Side-chain replacements in a nanobody against a Roadblock/LAMTOR2 protein

The target is a Roadblock/LAMTOR2 domain-containing protein from Gammaproteobacteria. The site is a strand near its N-terminus, with the loop leading into it and the surface alongside. The binder is a nanobody of 124 residues. All structures and binding effects here are computed predictions, and experiments might show something different.

Target sequence: MTEKTELVLKRKVVEGHLSHLLDSNDAVYAVLLSSIDGHAIANKAKGEFTDSKLAAMTSSCLALGEKIALEAKQNNCDFVIIQNEDGYLTLKRIGKKLVLSALANKSVNLGMLLSATRNTAESFQKEVGL

Starting nanobody: DVQLVESGGGLVQPGGSLRLSCAASGFTISTYGMGWFRQAPGKEREFIGAISGPSGSTYYAVSEKGRFTISRDNSKNTLYLQMNSLRPEDTAVYYCAASSSVKKIILEDSFGYWGQGTLVTVSS

The two are predicted to dock like this:
Amino acid sequence: MTEKTELVLKRKVVEGHLSHLLDSNDAVYAVLLSSIDGHAIANKAKGEFTDSKLAAMTSSCLALGEKIALEAKQNNCDFVIIQNEDGYLTLKRIGKKLVLSALANKSVNLGMLLSATRNTAESFQKEVGL
Amino acid sequence: DVQLVESGGGLVQPGGSLRLSCAASGFTISTYGMGWFRQAPGKEREFIGAISGPSGSTYYAVSEKGRFTISRDNSKNTLYLQMNSLRPEDTAVYYCAASSSVKKIILEDSFGYWGQGTLVTVSS
């Protein structure tokens, strides 16, 4: 009977997982946990980082990804990768409520970035019981 | 002036049940998130569960395994914690708290208003 309209997270747990992802590779410079409806929850970064617009934009991106996946008959969108001139972003859904984002410069090995993002999301999901 | 007052604590034998009350004044309990926490001697304060102000939806920490139930009576502006199958390790001071945040997903440290606590002792 657990309700899904409200979730209370421990800051220590959240920040521990974000720090682990941030430190997984020198090329990762920011990580963000946000709600699926576009609110920033916490971030860790190696410089200045404003997370509110990105949290909203990642929510919109995943919503569009879901629509594209449905149209392509590929079911749910699991992961979004945005490859840019100067870097990468990964967006990973955690359960029904959360999004984990990682930002890396282009020196990162993309496969390692995807694995680190996925592993962090799975570990976090298990620890908080999502 | 916001105030939360817990009551209903006491001594109970293992396997027993107890219902705690939290009387709120200075705000309408149904408009903000409410939660229960506990702190055993020598341990960090532990989140038990919460009830959403607007929807009345409940959320529980995984560790409680369905033994505890949160409810409220909006006409009395009172929050309740029903505790069943009590064990000696449930011995703690129990606190009710109100969140100042209106977000649906919040960090535990966003609870800004706290009661003084009520002691629950589970012992033979």
């Amino acid at each position: 009977m657990t309700e899904k309209t409200e979730l209370v997270l421990k800051r220590k747990v959240v920040e521990g997982h974000l720090s682990h992802l941030l430190d997984s590779n020198d090329a990762v410079y920011a990580v963000l946990l946000s709600s699926i409806d576009g609110h920033a929850i916490a971030n860790k970064a190696k410089g200045e980082f404003t997370d509110s617009k990105l949290a909203a934009m990642t929510s919109s991106c995943l919503a569009l990804g879901e629509k594209i996946a449905l149209e392509a008959k590929q079911n749910n969108c699991d992961f979004v990768i945005i490859q840019n001139e100067d870097g990468y972003l990964t967006l990973k859904r955690i359960g029904k409520k959360l999004v984990l984002s990682a930002l890396a410069n282009k020196s990162v090995n993309l496969g390692m970035l995807l694995s680190a993002t996925r592993n962090t999301a799975e570990s976090f999901q298990k620890e908080v019981g999502l | 002036d916001v105030q939360l007052v817990e009551s209903g604590g006491g001594l109970v034998q293992p396997g027993g049940s107890l219902r705690l009350s939290c009387a709120a004044s200075g705000f309408t309990i149904s408009t903000y998130g409410m939660g229960w926490f506990r702190q055993a001697p020598g341990k960090e304060r532990e989140f038990i569960g919460a009830i959403s102000g607007p929807s009345g939806s409940t959320y529980y920490a995984v560790s409680e395994k369905g033994r505890f139930t949160i409810s409220r009576d909006n006409s009395k502006n009172t929050l309740y914690l029903q505790m069943n199958s009590l064990r000696p390790e449930d011995t703690a001071v129990y606190y009710c708290a109100a969140s100042s945040s209106v977000k649906k997903i919040i960090l535990e440290d966003s609870f800004g208003y706290w009661g003084q606590g009520t002691l629950v002792t589970v012992s033979s």

Numbering is sequential along each chain and follows no antibody scheme. At the start, the binder's third binding loop, CDR3, lies along the target strand, with K104, I106 and E108 making backbone hydrogen bonds to target L7 and L9. Between them, binder I105 and L107 rest on a largely hydrophobic surface around target I41. Each round makes replacements in the template, meaning the best design so far, and is judged against it.

Round 1 changes I to Y at position 105 and L to I at position 107, both in CDR3. This probably impairs binding severely, and the template is kept. In the template, I105 sits against target L7, S35, I41, K97 and L98, and L107 against target L9, R11 and I41. The variant cannot be placed reliably. A bulky phenol or a branch nearer the backbone could each spoil the fit.

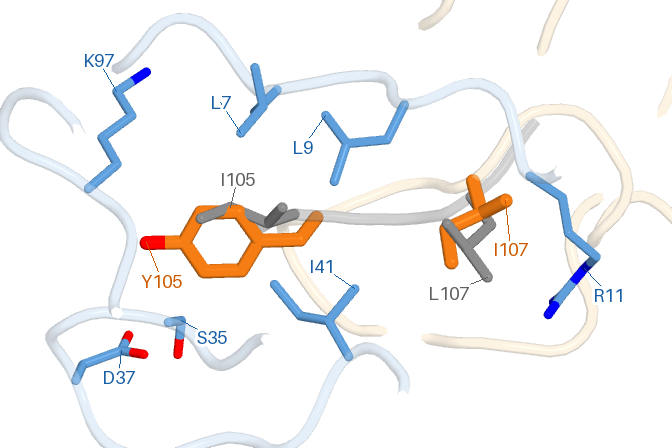
I to Y at 105 and L to I at 107 near target L7, L9 and I41, with old side chains gray, new ones orange and target residues blue. The close-ups each come from a single predicted structure, whose polar contacts are dashed; some don't hold up in repeat predictions, and the text doesn't count them.

Round 2 changes K to R at position 103 and F to L at position 111, both in CDR3. Upon these replacements, the complex is predicted to form more readily, and the variant becomes the template. Where K103 only grazed target A40, R103 lies against target H39, perhaps because its flat guanidinium group suits a histidine ring. Position 111 gives up target V8, which binder framework F37 now touches. The whole binder also shifts, so neither replacement can take sole credit.

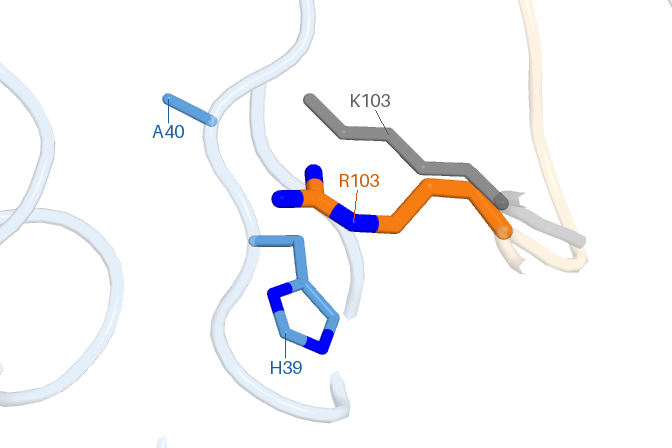
K to R at 103, beside target H39 and A40.

Round 3 changes Y to N at position 59 in CDR2, and I to L at position 106 and E to Y at position 108 in CDR3. If these go ahead, the template is expected to be roughly matched, so it stays. The binder shifts, and position 59 trades target E6 for hydrogen bonds to the backbone of target E3 and T5. Y108 packs against target K10 in place of a salt bridge. Both L106 and Y108 keep their backbone bonds to the strand, which may explain the tolerance.

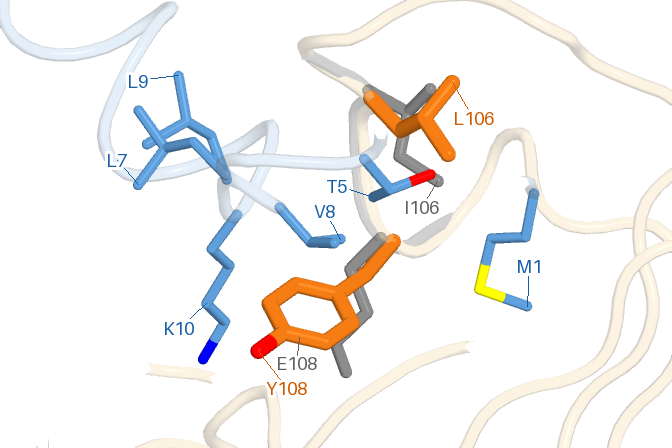
I to L at 106 and E to Y at 108, along target L7 through K10.

Round 4 changes S to T at position 99 and I to L at position 105, both in CDR3. Following these replacements, the nanobody is predicted to bind far more weakly, and they are dropped. S99 hardly reaches target E3, whereas I105 nestles among target L7, L9, I41 and L98. No dependable complex emerges. Leucine is about as hydrophobic as isoleucine but branches differently, so shape may matter here, although T99 could contribute.

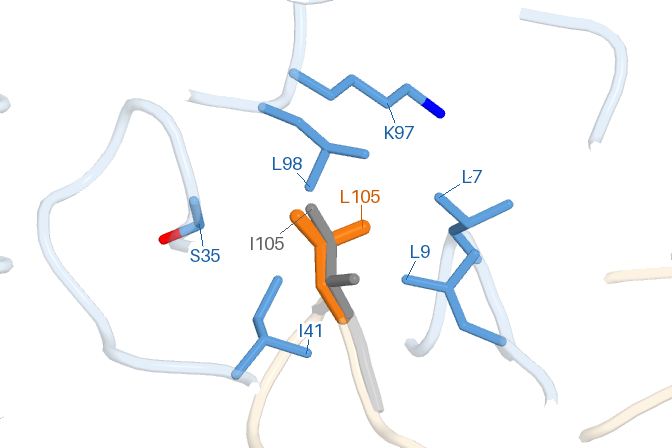
I to L at 105, among target L7, L9, I41 and L98.

Round 5 changes S to Y at position 100 and D to W at position 109, both in CDR3. For this binder, the modelled association is strongly disfavored relative to the template, which stays. S100 only brushes target E3, but D109 forms a salt bridge with target R11. The variant's position is uncertain, though tryptophan cannot supply that negative charge, and two large rings may crowd the loop.

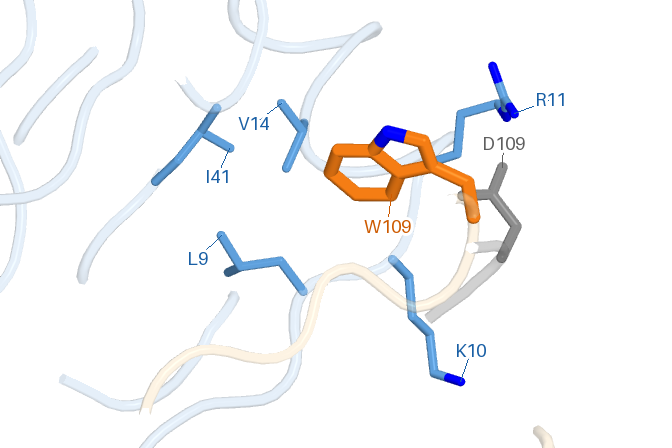
D to W at 109, near target K10, R11 and V14.

Round 6 changes P to V at position 54 and Y to P at position 59 in CDR2, plus L to E at position 107. The trio probably weakens binding greatly and is discarded. In the template, P54 touches target T2, Y59 bonds to target E6, and L107 covers target L9, R11, V14 and I41. With no trustworthy new structure, plausible causes are a charge on that mostly nonpolar patch and a proline distorting CDR2.

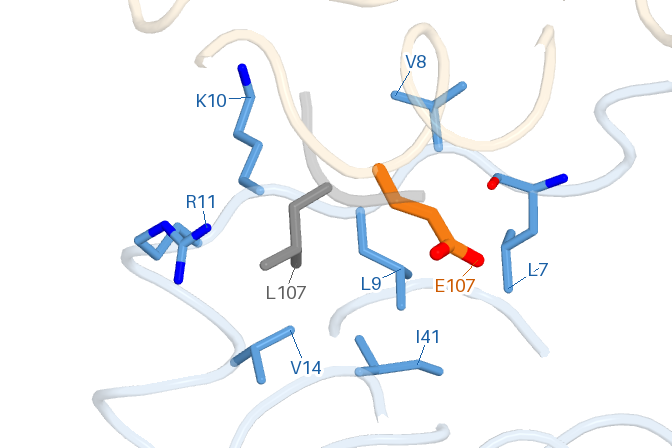
L to E at 107, overlaid on the template's pose near target L9, R11, V14 and I41.

Round 7 changes G to H at position 53 in CDR2 and I to N at position 105. With these made, the complex is computed to form far less readily, and the template stands. G53 has only a glancing contact with target E3. The new contacts are unresolved, but asparagine would bring a polar amide among target L7, L9 and I41, whose side chains cannot replace its hydrogen bonds to water.

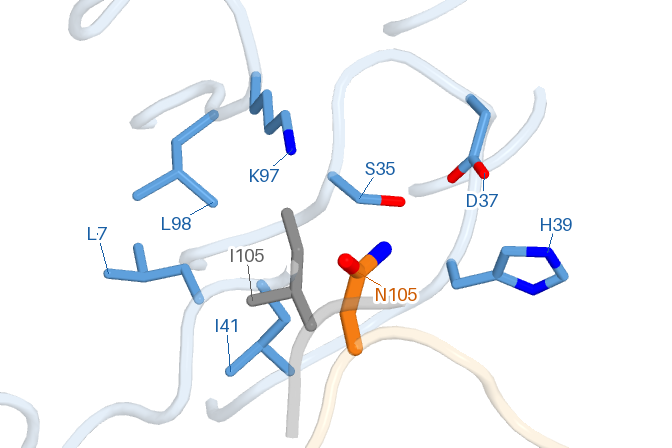
I to N at 105, near target L7, S35, I41 and L98.

Round 8 changes S to Y at position 100, R to Q at position 103 and I to M at position 105. If these go ahead, the template is expected to remain much the better binder, so it is retained. The variant finds no convincing placement. Flexible methionine may fill the space of I105 poorly, but removing the arginine from target H39 could also matter, as could Y100, which appeared in round 5 too.

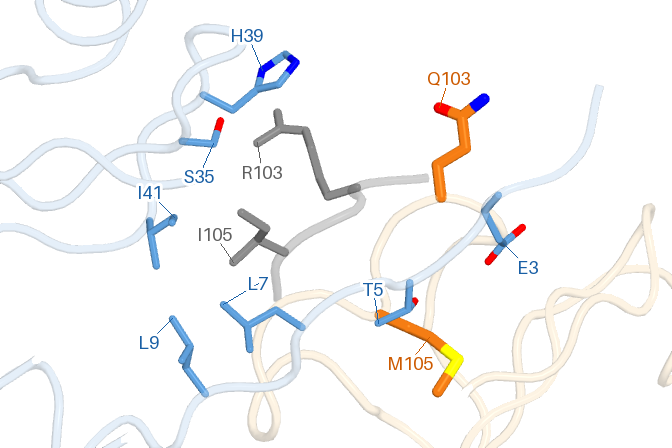
I to M at 105 and R to Q at 103, overlaid on the template's pose near target L7, H39 and I41.

Round 9 changes P to V at position 54 and S to R at position 100. Afterwards, the nanobody is predicted to bind about as strongly as before, and neither is adopted. Position 54 loses its contact with target T2, and R100 finds no lasting partner, while binder K104 picks up target K4. Both positions seem peripheral, which suggests that V54 was not the main problem in round 6.

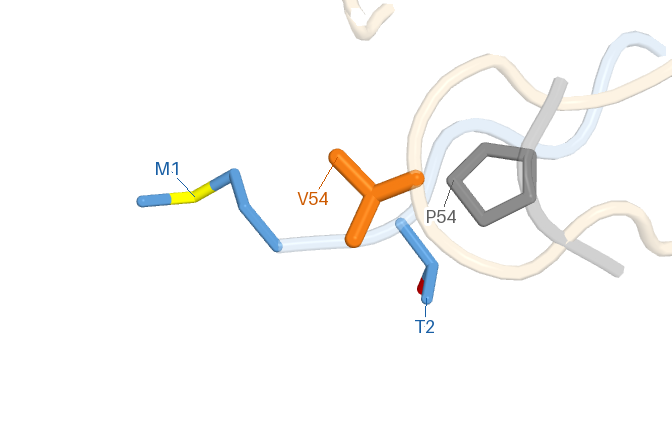
P to V at 54, beside target M1 and T2.

Round 10 changes V to T at position 102 and L to F at position 107, both in CDR3. For the binder carrying them, predicted association is favored, making it the new template. T102 only skims target E3 and K4. F107 keeps the leucine's contacts with target L9, R11, V14 and I41 and adds K10, although binder I105 loses target K97. The broader ring may cover this patch more fully, but its effect is not isolated.

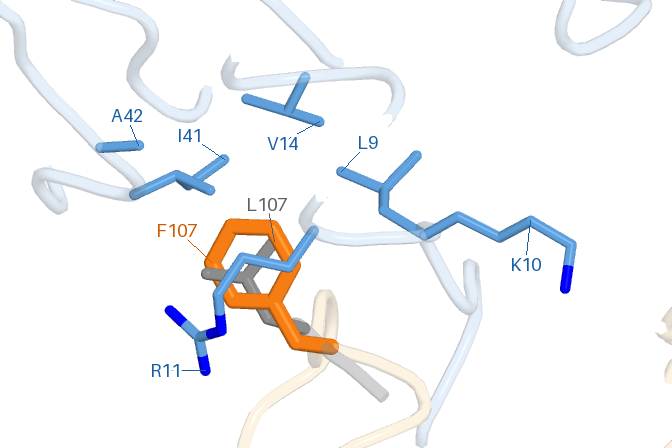
L to F at 107, against target L9, K10, R11, V14 and I41.

Round 11 changes S to A at position 57 in CDR2, R to Y at position 103 and E to I at position 108. These probably impair binding heavily and are left behind. S57 has no stable partner, but R103 rests on target H39 and E108 pairs with target K10. The variant has no reliable arrangement to inspect. Since round 3 tolerated losing that salt bridge, its loss alone seems an insufficient explanation.

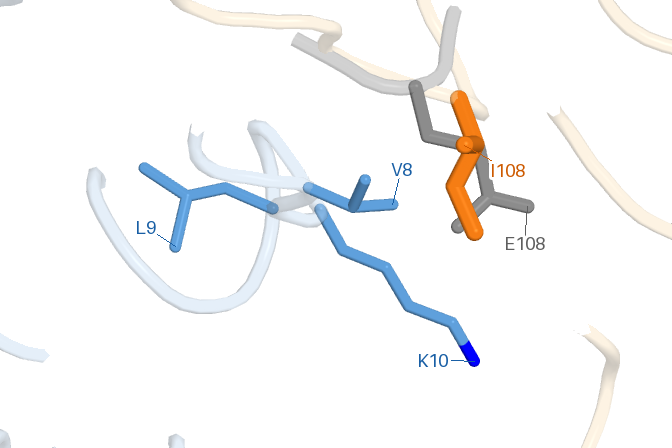
E to I at 108, beside target V8, L9 and K10.

Round 12 changes Y to H at position 59 and I to V at position 106. Upon these replacements, the modelled complex forms about as readily, and the template is unchanged. Y59 lay against target E6 and L7, whereas H59 makes only faint contact. V106 touches target V8 instead of T5 and retains the bonds to target L7 and L9. Those bonds belong to the backbone, so a similar side chain can plausibly support them.

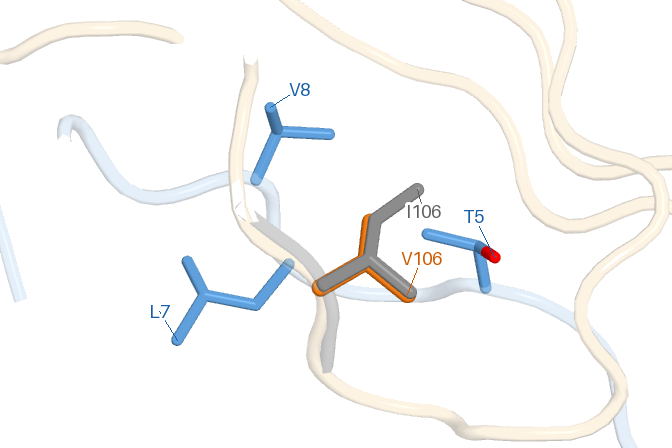
I to V at 106, near target T5, L7 and V8.

Round 13 changes K to I at position 104 in CDR3 and F to W at position 107. If both go ahead, the template is predicted to be the better binder, so it stays. I104 preserves the lysine's contacts with target E6 and L7. W107 additionally reaches target A42, while binder R103 loses target H39. The indole may be too large for the loop to settle well, a reminder that touching more residues need not help.

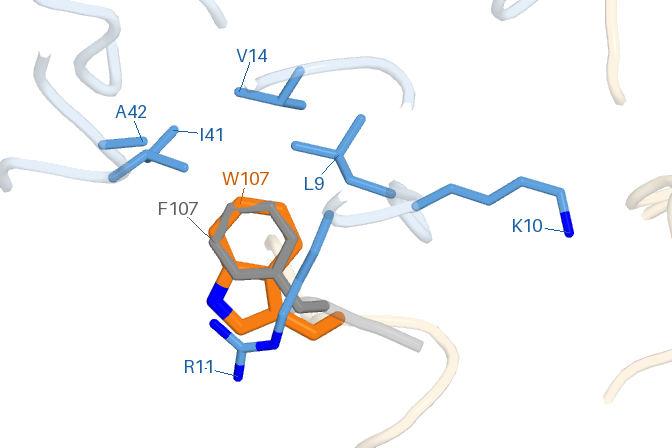
F to W at 107, against target L9, V14, I41 and A42.

Round 14 changes Y to A at position 59, I to L at position 105 and F to Q at position 107. Following these replacements, computed binding is far weaker, and none is kept. The new interface cannot be read with confidence. Alanine removes a ring from target E6 and L7, leucine reshapes the contact near target L98, and glutamine offers a polar group to target V14 and I41. Any of these could contribute.

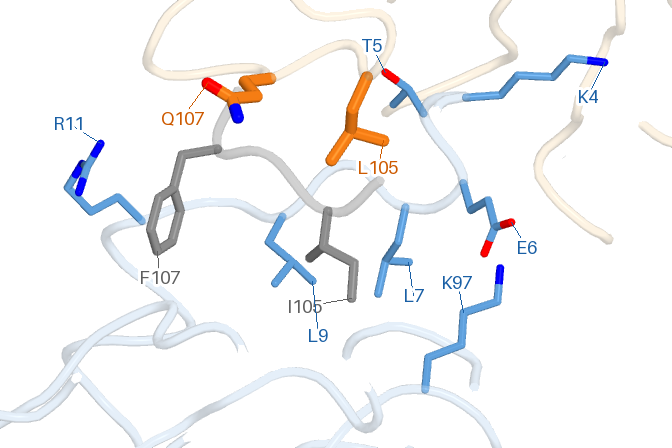
I to L at 105 and F to Q at 107, overlaid on the template's pose near target L7, L9 and R11.

Round 15 changes F to L at position 107 and L to F at position 111, restoring the starting residues. For this binder, predicted association is on par with the template, which is retained. L107 loses target K10 and V14, and F111 makes no steady contact. Elsewhere, binder framework E44 gains a salt bridge to target K12, and binder Y59 reaches target V8. These gains may compensate, and they caution against crediting round 10 to phenylalanine alone.

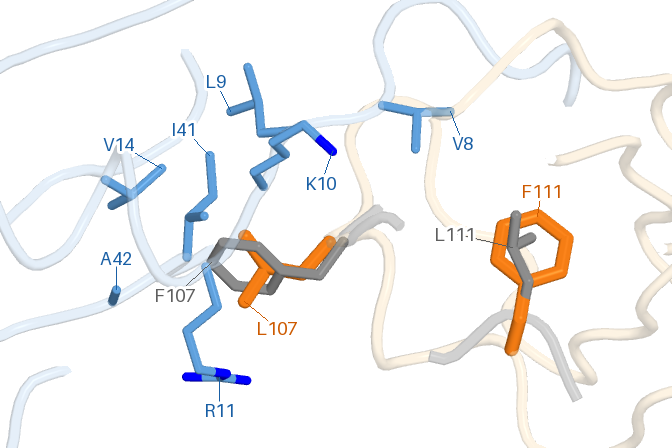
F to L at 107 and L to F at 111, with target V8, L9, V14 and I41.

Round 16 changes S to D at position 55 in CDR2 and I to Y at position 105. The pair probably weakens binding sharply and is rejected. D55 loses a faint contact with target K4. Y105 still meets target L7, S35, I41 and L98 but no longer L9, and binder R103 leaves target H39. These modest losses do not fully explain so large a drop, though the ring may seat poorly.

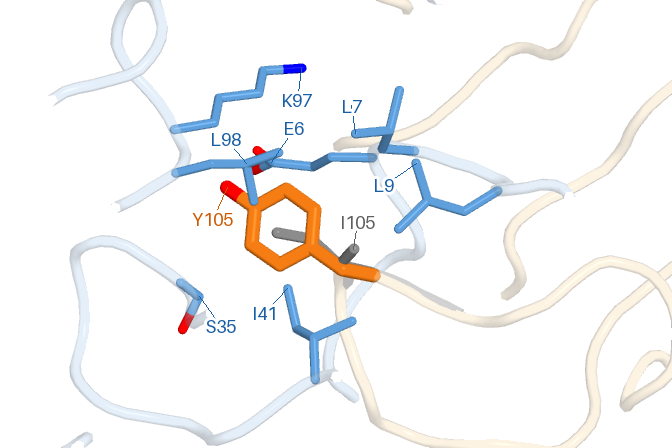
I to Y at 105, among target L7, L9, S35, I41 and L98.

Round 17 changes G to V at position 33 in CDR1, T to K at position 102 and L to F at position 111. Upon these replacements, the complex is predicted to form far more readily, and all are carried forward. V33 grazes target T5, K102 brushes target M1, T2 and E3, and F111 has no lasting target contact. New hydrogen bonds appear elsewhere, from binder T31, S52 and Y59 to target T2, T5 and V8 respectively, while binder R45 loses target K10 and binder I105 loses target S35. The replacements may act indirectly by settling the loops, and lysine may suit the acidic target E3, but their shares cannot be separated.

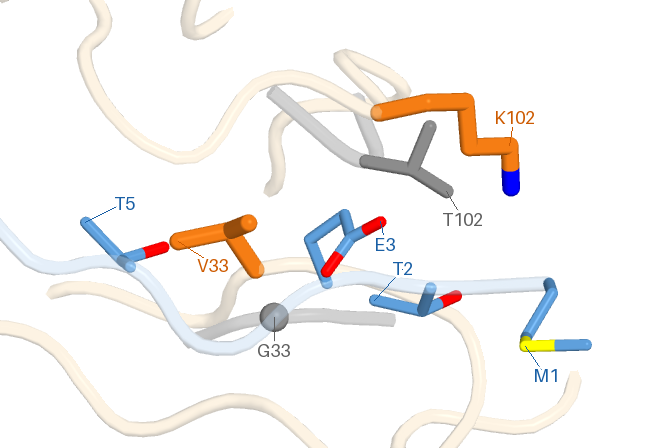
T to K at 102 and G to V at 33, near target M1, T2, E3 and T5.

The round 17 variant is the best overall, with a confidently modelled interface and far better predicted binding than the start. It differs from the start by V33, K102, R103 and F107.

Final nanobody: DVQLVESGGGLVQPGGSLRLSCAASGFTISTYVMGWFRQAPGKEREFIGAISGPSGSTYYAVSEKGRFTISRDNSKNTLYLQMNSLRPEDTAVYYCAASSSKRKIIFEDSFGYWGQGTLVTVSS

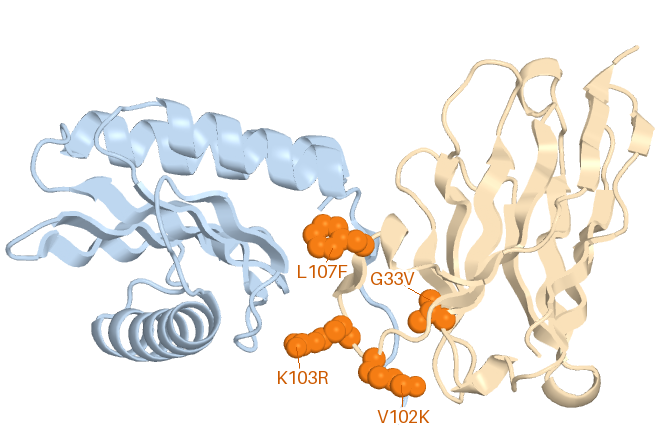
The whole final complex, with the target pale blue, the binder pale orange and side chains that differ from the start as orange spheres.

The predictions favor a binder whose positions 104, 106 and 108 pair by backbone with target E6, L7 and L9, with aliphatic I, L or V tolerated at 106. They favor isoleucine at 105, against target L7, L9 and I41. Every variant with Y, L, N or M there fares far worse, although each also carries other replacements. At 107 they favor phenylalanine or leucine, while variants with charged, polar, beta-branched or larger residues do worse, with the same caveat.

Around this core, the favored binder keeps R103 on target H39 and acidic residues at 108 and 109 facing target K10 and R11, though the charge at 108 appears negotiable. It also carries V33, K102 and F111 together, with CDR1 and CDR2 hydrogen bonding along the target's N-terminal stretch. Above all, the predictions argue against adding polarity or excess bulk at binder positions 105 and 107.